Design review of an antibody Fv against UPF0251 protein US54_C0010G0013

The target is the bacterial UPF0251 protein US54_C0010G0013: MRPKLRRCLRFKPNVYYFKPQGIPLRQLEEVVILPDELEALKLYEVDGLDQKKAAVKMKISQPTFARILDSAIKKVVLAIIKGKSIRIEEK

The starting antibody Fv is: VH: QVQLVQSGAEVKKPGASVKVSCKASGYTFTDYVIHWVRQAPGQGLEWVGWILIEEDVAFYAQKFRGRVTMTRDTSISTAYMELSRLRSDDTAVYYCARRLFLLFLPTGREVPWGRGTLVTVSS VL: QAVLTQPPSVSGAPGQRVTISCTGSSSSTGLGRYIHWYQQLPGTAPKLLIYENSNRPSGVPDRFSGSKSGTSASLAITGLQAEDEADYYCQSFRLLALGMVFGGGTQLTVL

Binder residues carry H: for the heavy chain or L: for the light, target residues have no prefix, and numbering is sequential along each chain. All structures and outcomes here come from computation, and none has been measured.

The site has two parts. The heavy chain and CDR-L3 cover a helical face where hydrophobic Ile73, Val77, Leu78 and Ile81 lie beside Asp70 and Lys74. CDR-L1 and CDR-L2 meet a more polar stretch from Tyr44 to Gln51, including the loop of Gly48, Leu49 and Asp50. Each trial is made on the best design so far, called the baseline, and compared with it.

In trial 1, the predicted effect of L:E52I is to weaken binding. L:Glu52, in CDR-L2, hydrogen bonds to Tyr44 and to both the side chain and backbone of Gln51, although it lies near the like charge of Asp50. Isoleucine removes that repulsion but cannot make those bonds, which probably matter more. The variant has no reliable pose, so its contacts are unknown.

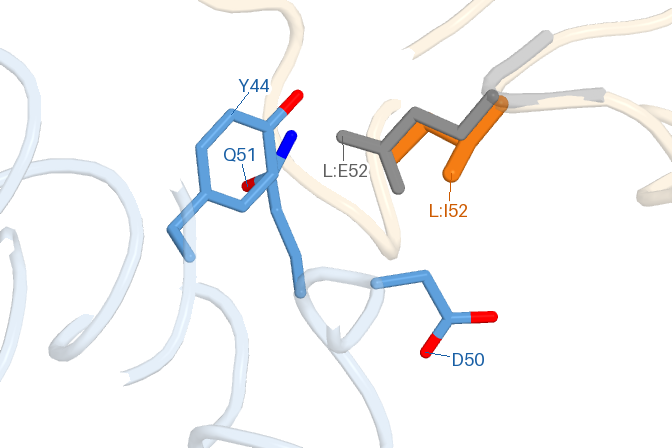
L:E52I is overlaid on the baseline pose near Tyr44, Asp50 and Gln51, with the old side chain gray, the new one orange and target residues blue. Only one of the repeated predictions is pictured each time, with dashes for its possible hydrogen bonds; the discussion ignores those that don't recur across predictions.

In trial 2, the H:L52E + L:E52H + L:N55E variant looks like a worse binder than the baseline in the model. H:Glu52 forms a salt bridge with Lys74, while H:Glu55 switches from Lys74 to Lys84. L:Glu55 pairs with Lys52 in place of the asparagine's hydrogen bond to Asp50. However, L:His52 only grazes Gln51, and some heavy-chain packing on Val77 and Ile81 disappears. The new salt bridges apparently cannot cover these losses.

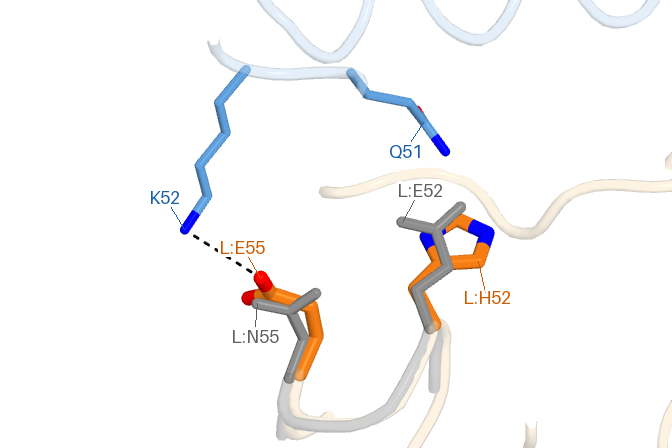
L:E52H and L:N55E are shown with Gln51 and Lys52, the old binder overlaid on the new pose.

Once H:E55D + L:Y51L + L:E52M is made in trial 3, the binder is expected to grip more loosely than the baseline. The replacements shorten the acid paired with Lys74, change a framework tyrosine that brushes Lys52, and remove the carboxylate bonded to Tyr44 and Gln51. No dependable pose emerges, and their effects cannot be separated.

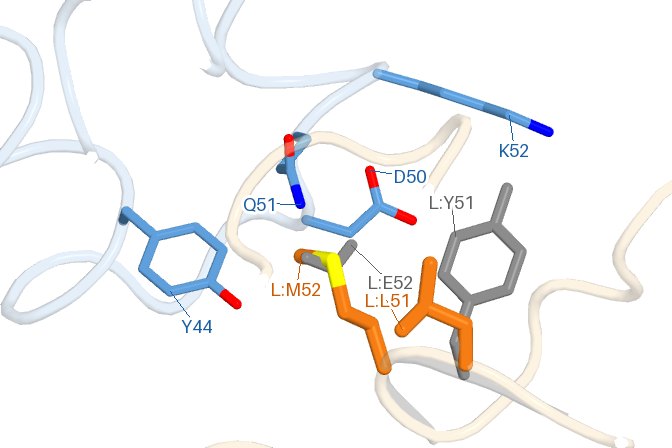
L:E52M and L:Y51L are overlaid on the baseline pose near Tyr44, Asp50, Gln51 and Lys52.

In trial 4, L:Y51E + L:E52G is predicted to weaken binding greatly. Glycine leaves no side chain to reach Tyr44 or Gln51, and an acid one position earlier, near Lys52, seems to be no substitute. The variant's placement is uncertain.

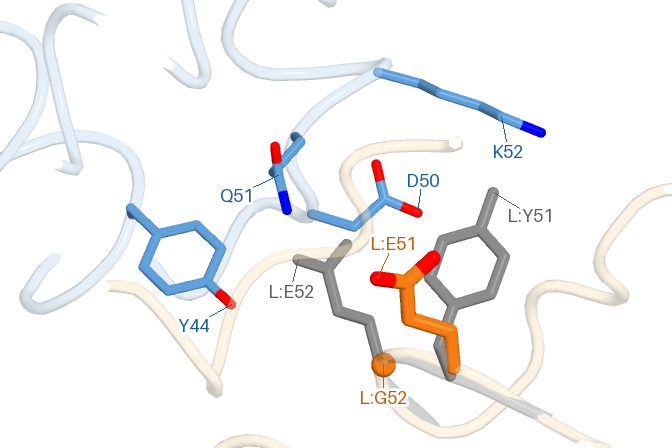
L:E52G and L:Y51E are overlaid on the baseline pose near Tyr44, Asp50, Gln51 and Lys52.

The H:P106N + L:E52S + L:N55H variant of trial 5 is modelled as a worse binder than the baseline. It replaces a CDR-H3 proline resting on Gln62 and both hydrogen-bonding residues of CDR-L2. Serine is polar but may be too short to do the glutamate's job, though there is no trustworthy pose to confirm this.

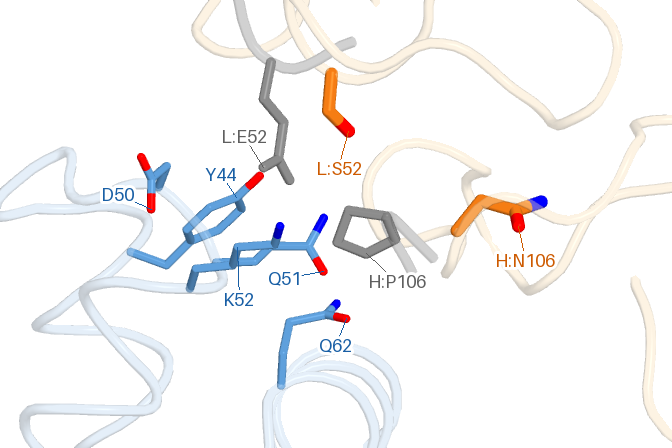
L:E52S and H:P106N are shown with Tyr44, Asp50, Gln51, Lys52 and Gln62.

With H:L52I + L:Y34H in trial 6, the binder is expected to grip more tightly than the baseline. In CDR-H2, H:Ile52 lies against Lys74 and Leu78 just as leucine does. In CDR-L1, the smaller L:His34 keeps the hydrogen bond to the Tyr44 backbone and the packing against Tyr44 and Gly48, but gives up tyrosine's bonds to the Gly48 and Leu49 backbones. H:Glu55 also loses its salt bridge to Lys74. These contacts do not explain the gain, and neither replacement is tested alone. Both enter the baseline.

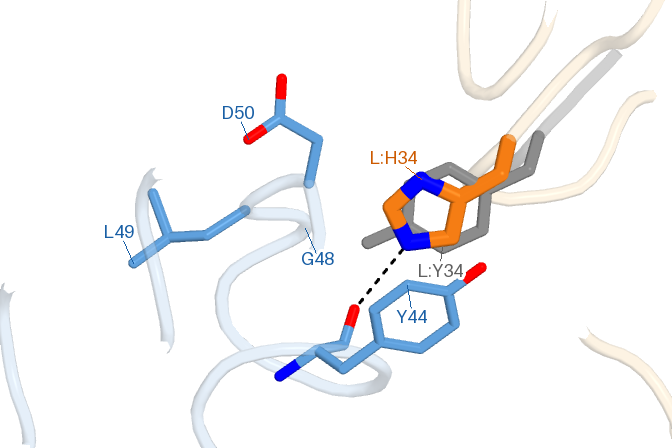
L:Y34H is shown with Tyr44, Gly48, Leu49 and Asp50.

In trial 7, the computed effect of H:L100Y + L:H34M + L:E52W is much weaker binding. Large rings replace the leucine against Asp70 and the glutamate at Tyr44 and Gln51, while methionine cannot donate histidine's hydrogen bond to the Tyr44 backbone. Crowding and lost polar contacts are both plausible, but the variant cannot be placed with confidence.

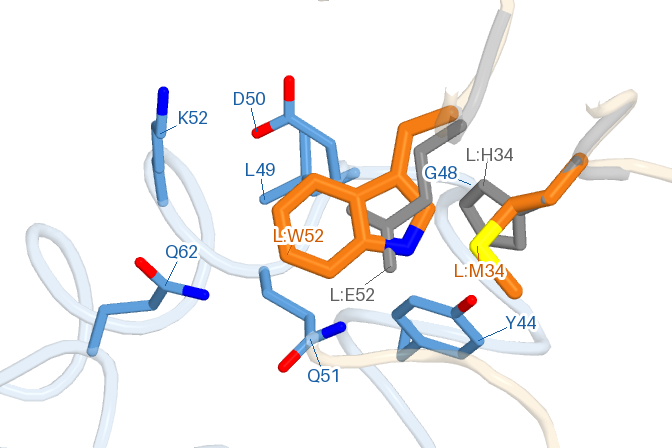
L:E52W and L:H34M are overlaid on the baseline pose near Tyr44, Gly48 through Lys52, and Gln62.

In trial 8, the L:E52A variant looks like a far worse binder than the baseline in the prediction. Its pose is unresolved, but alanine is too small to crowd anything and nothing else changes. This points to the loss of the glutamate's own contacts with Tyr44 and Gln51.

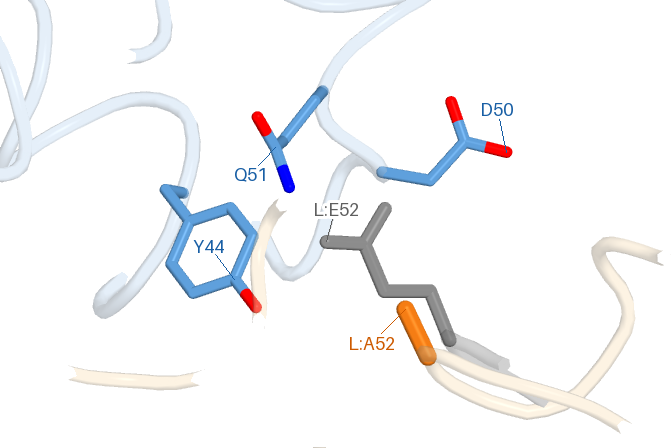
L:E52A is overlaid on the baseline pose near Tyr44, Asp50 and Gln51.

Once H:L100K is made in trial 9, the binder is predicted to hold the target more tightly than the baseline does. This CDR-H3 position rests against Asp70 before and after. Lysine offers a long aliphatic stem and a positive charge that probably suits the acidic neighbour, although no salt bridge appears between them. Elsewhere, H:Glu54 and H:Glu55 both gain salt bridges to Lys74, so part of the benefit may be indirect. The replacement is carried forward.

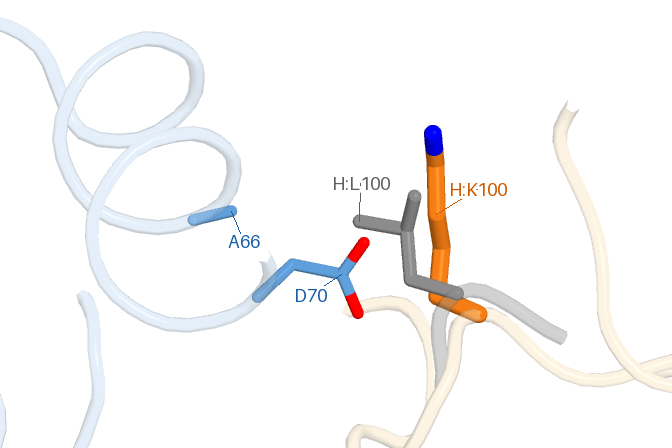
H:L100K is shown with Ala66 and Asp70.

In trial 10, H:F59L + H:P106L + L:E52Y sharply weakens predicted binding. In the baseline, H:Phe59 covers Ile81 and H:Pro106 only skims Gln51 and Gln62. No reliable pose shows what the leucines do, but earlier trials make the exchange of L:Glu52 for a bulky, uncharged ring the likeliest cause.

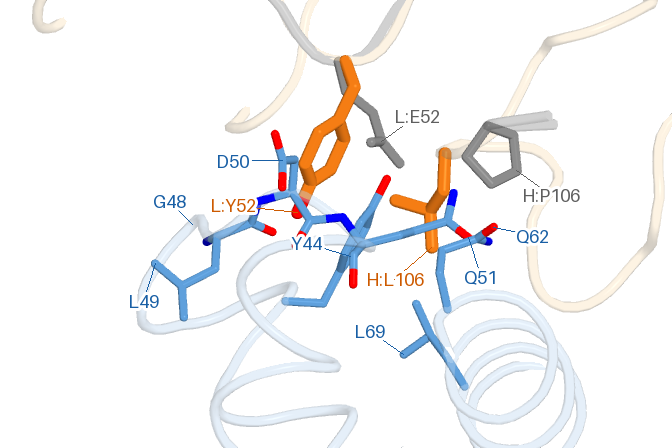
L:E52Y and H:P106L are overlaid on the baseline pose near Tyr44, Gly48 through Gln51, Gln62 and Leu69.

The H:K100R + L:E52L variant of trial 11 is modelled as a far worse binder than the baseline. Arginine preserves the positive charge at the position facing Asp70, whereas leucine cannot hydrogen bond to Tyr44 or Gln51. Suspicion falls on the leucine, but the pose is uncertain and arginine cannot be judged separately.

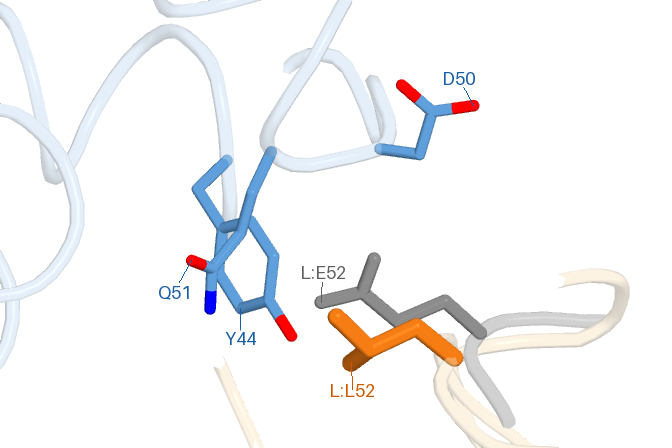
L:E52L is shown with Tyr44, Asp50 and Gln51.

With H:I52V + H:F101N + L:L95F in trial 12, the binder is expected to grip about as tightly as the baseline. H:Phe101 lies across Ile73, Lys74 and Val77 and bonds to Asp70 through its backbone, while asparagine touches and hydrogen bonds to Asp70 alone. H:Val52 loses Leu78, L:Phe95 loses faint contacts with Ile73 and Val77, and the salt bridges to Lys74 disappear. New packing of L:Arg33 and L:Leu96 against Glu45 may compensate. The baseline is unchanged.

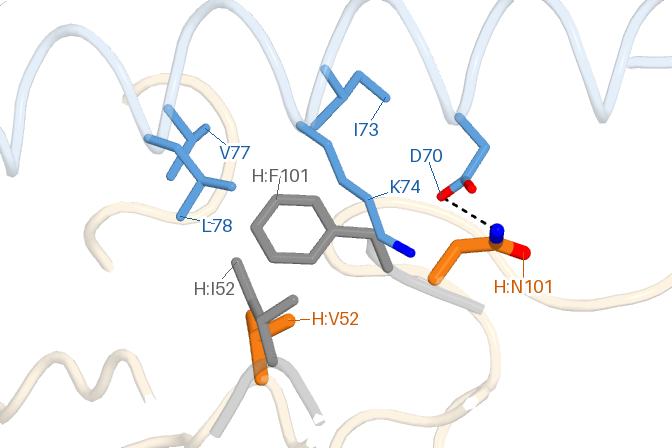
H:F101N and H:I52V are shown with Asp70, Ile73, Lys74, Val77 and Leu78.

In trial 13, the predicted effect of H:E54D + H:T107N + L:L98I is to strengthen binding. The shorter H:Asp54 keeps its salt bridge to Lys74, though H:Glu55 loses its own. H:Asn107 drops a marginal contact with Gln62, and L:Ile98 in CDR-L3 retains Val77 but leaves Ile81. Meanwhile H:Leu102 trades Ile73 for Tyr44, Gln51 and Ala66. That reseating of CDR-H3 may explain the gain, but no single replacement can take the credit. All three join the baseline.

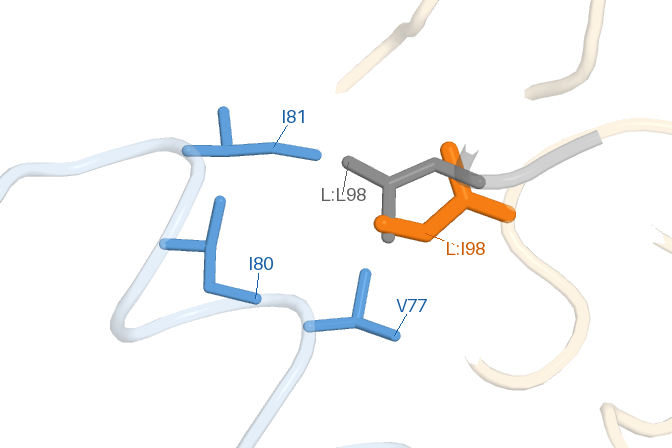
L:L98I is shown with Val77, Ile80 and Ile81.

In trial 14, the modelled L:T29S + L:R33P variant looks like neither a better nor a worse binder than the baseline. Neither L:Thr29 nor the serine holds a lasting target contact. L:Arg33 hydrogen bonds to the Glu45 and Val46 backbones and touches Gly48, whereas proline simply rests on Glu45. L:Ile98 picks up Ile81 as some CDR-H3 contacts fade. The pair is not kept.

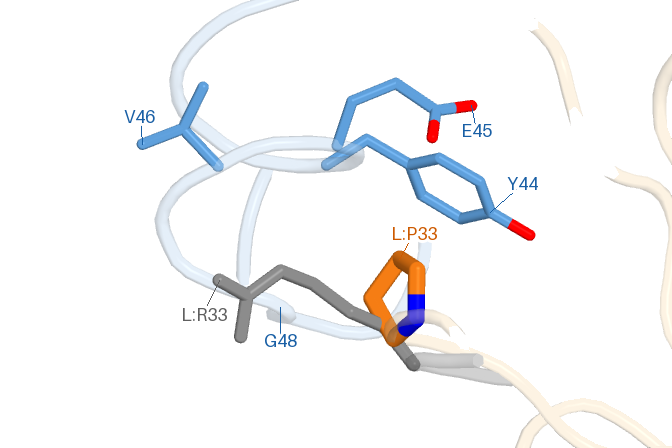
L:R33P is shown with Tyr44, Glu45, Val46 and Gly48.

Once L:R33P is made alone in trial 15, the predicted grip is about as tight as the baseline's. Proline again exchanges the hydrogen bonds for packing on Glu45. Those bonds apparently bring little net benefit, perhaps because water can satisfy the same groups. L:Arg33 stays.

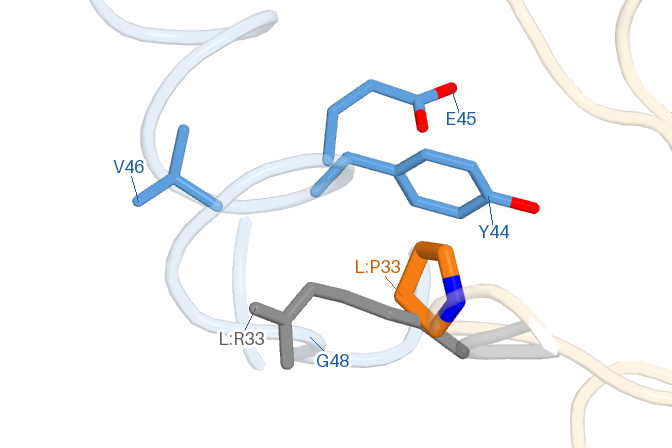
The single replacement L:R33P is shown with Tyr44, Glu45, Val46 and Gly48.

In trial 16, H:F101D weakens computed binding. Aspartate gives up the ring's contacts with Ile73, Lys74 and Val77 and brings a negative charge close to Asp70. The loop's other contacts rearrange, with H:Lys100 leaving Asp70. Neutral asparagine loses the same packing in trial 12 without a net penalty, so repulsion is the likelier cause, although that trial has other replacements and an earlier baseline.

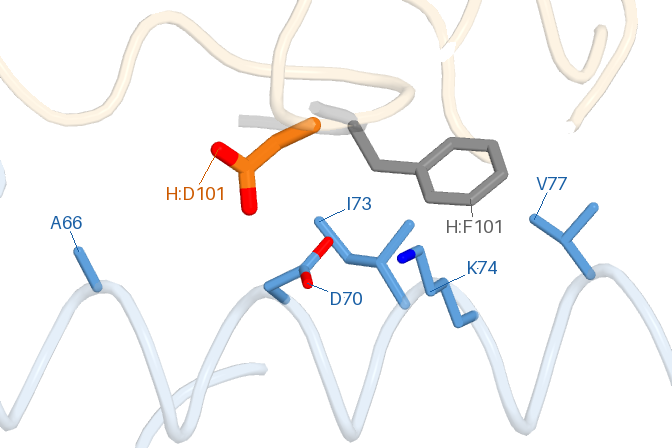
H:F101D is shown with Ala66, Asp70, Ile73, Lys74 and Val77.

The L:L96I variant of trial 17 is predicted to bind neither better nor worse than the baseline. L:Leu96, in CDR-L3, touches Glu45 and Val76, while isoleucine makes no persistent contact. That packing seems dispensable, and the replacement is not adopted.

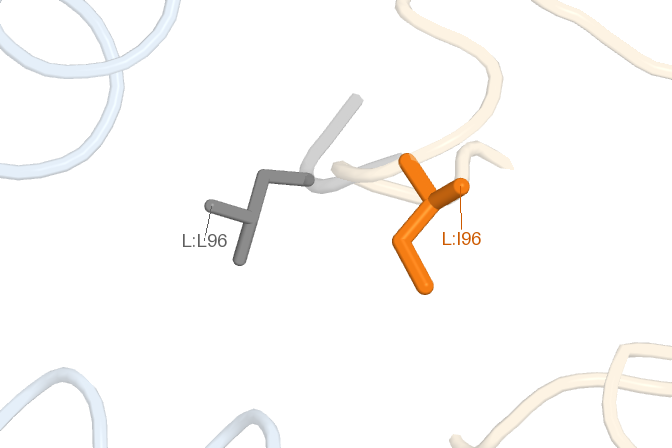
L:L96I is shown with the old binder overlaid on the new pose and no target residue near enough to draw.

The best design is the one from trial 13, carrying H:L52I + H:E54D + H:L100K + H:T107N + L:Y34H + L:L98I. It is predicted to bind far better than the start, with moderate confidence in the modelled interface. Its sequence is: VH: QVQLVQSGAEVKKPGASVKVSCKASGYTFTDYVIHWVRQAPGQGLEWVGWIIIDEDVAFYAQKFRGRVTMTRDTSISTAYMELSRLRSDDTAVYYCARRKFLLFLPNGREVPWGRGTLVTVSS VL: QAVLTQPPSVSGAPGQRVTISCTGSSSSTGLGRHIHWYQQLPGTAPKLLIYENSNRPSGVPDRFSGSKSGTSASLAITGLQAEDEADYYCQSFRLLAIGMVFGGGTQLTVL

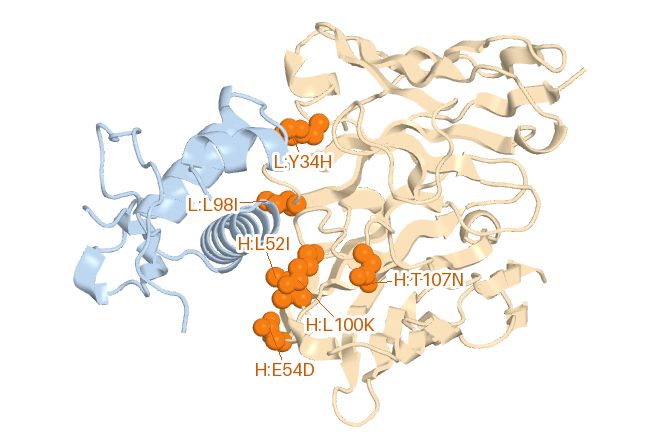
The whole final complex is shown with the target pale blue, the binder pale orange and side chains that differ from the start as orange spheres.

Above all, the predictions favor keeping L:Glu52, whose carboxylate hydrogen bonds to Tyr44 and Gln51 despite nearby Asp50. Every variant that replaces it fares worse, whether the substitute is small, polar, aliphatic or aromatic, though only alanine and isoleucine are tested alone. Beside Asp70, they favor the positive H:Lys100 and disfavor an acid in place of H:Phe101.

On the helical face, the favored design offers Lys74 an acid, H:Asp54, and covers Ile73, Val77, Leu78 and Ile81 with the hydrophobic H:Trp50, H:Ile52, H:Val57, H:Phe59, H:Phe101 and L:Ile98. H:Leu102 and L:His34 meet Tyr44. The replacements from trials 6 and 13 are supported only as sets and are best kept together. L:Arg33 and L:Leu96 appear to allow some variation, while adding salt bridges elsewhere at the expense of the bonds to Tyr44 and Gln51 is predicted to be a poor trade.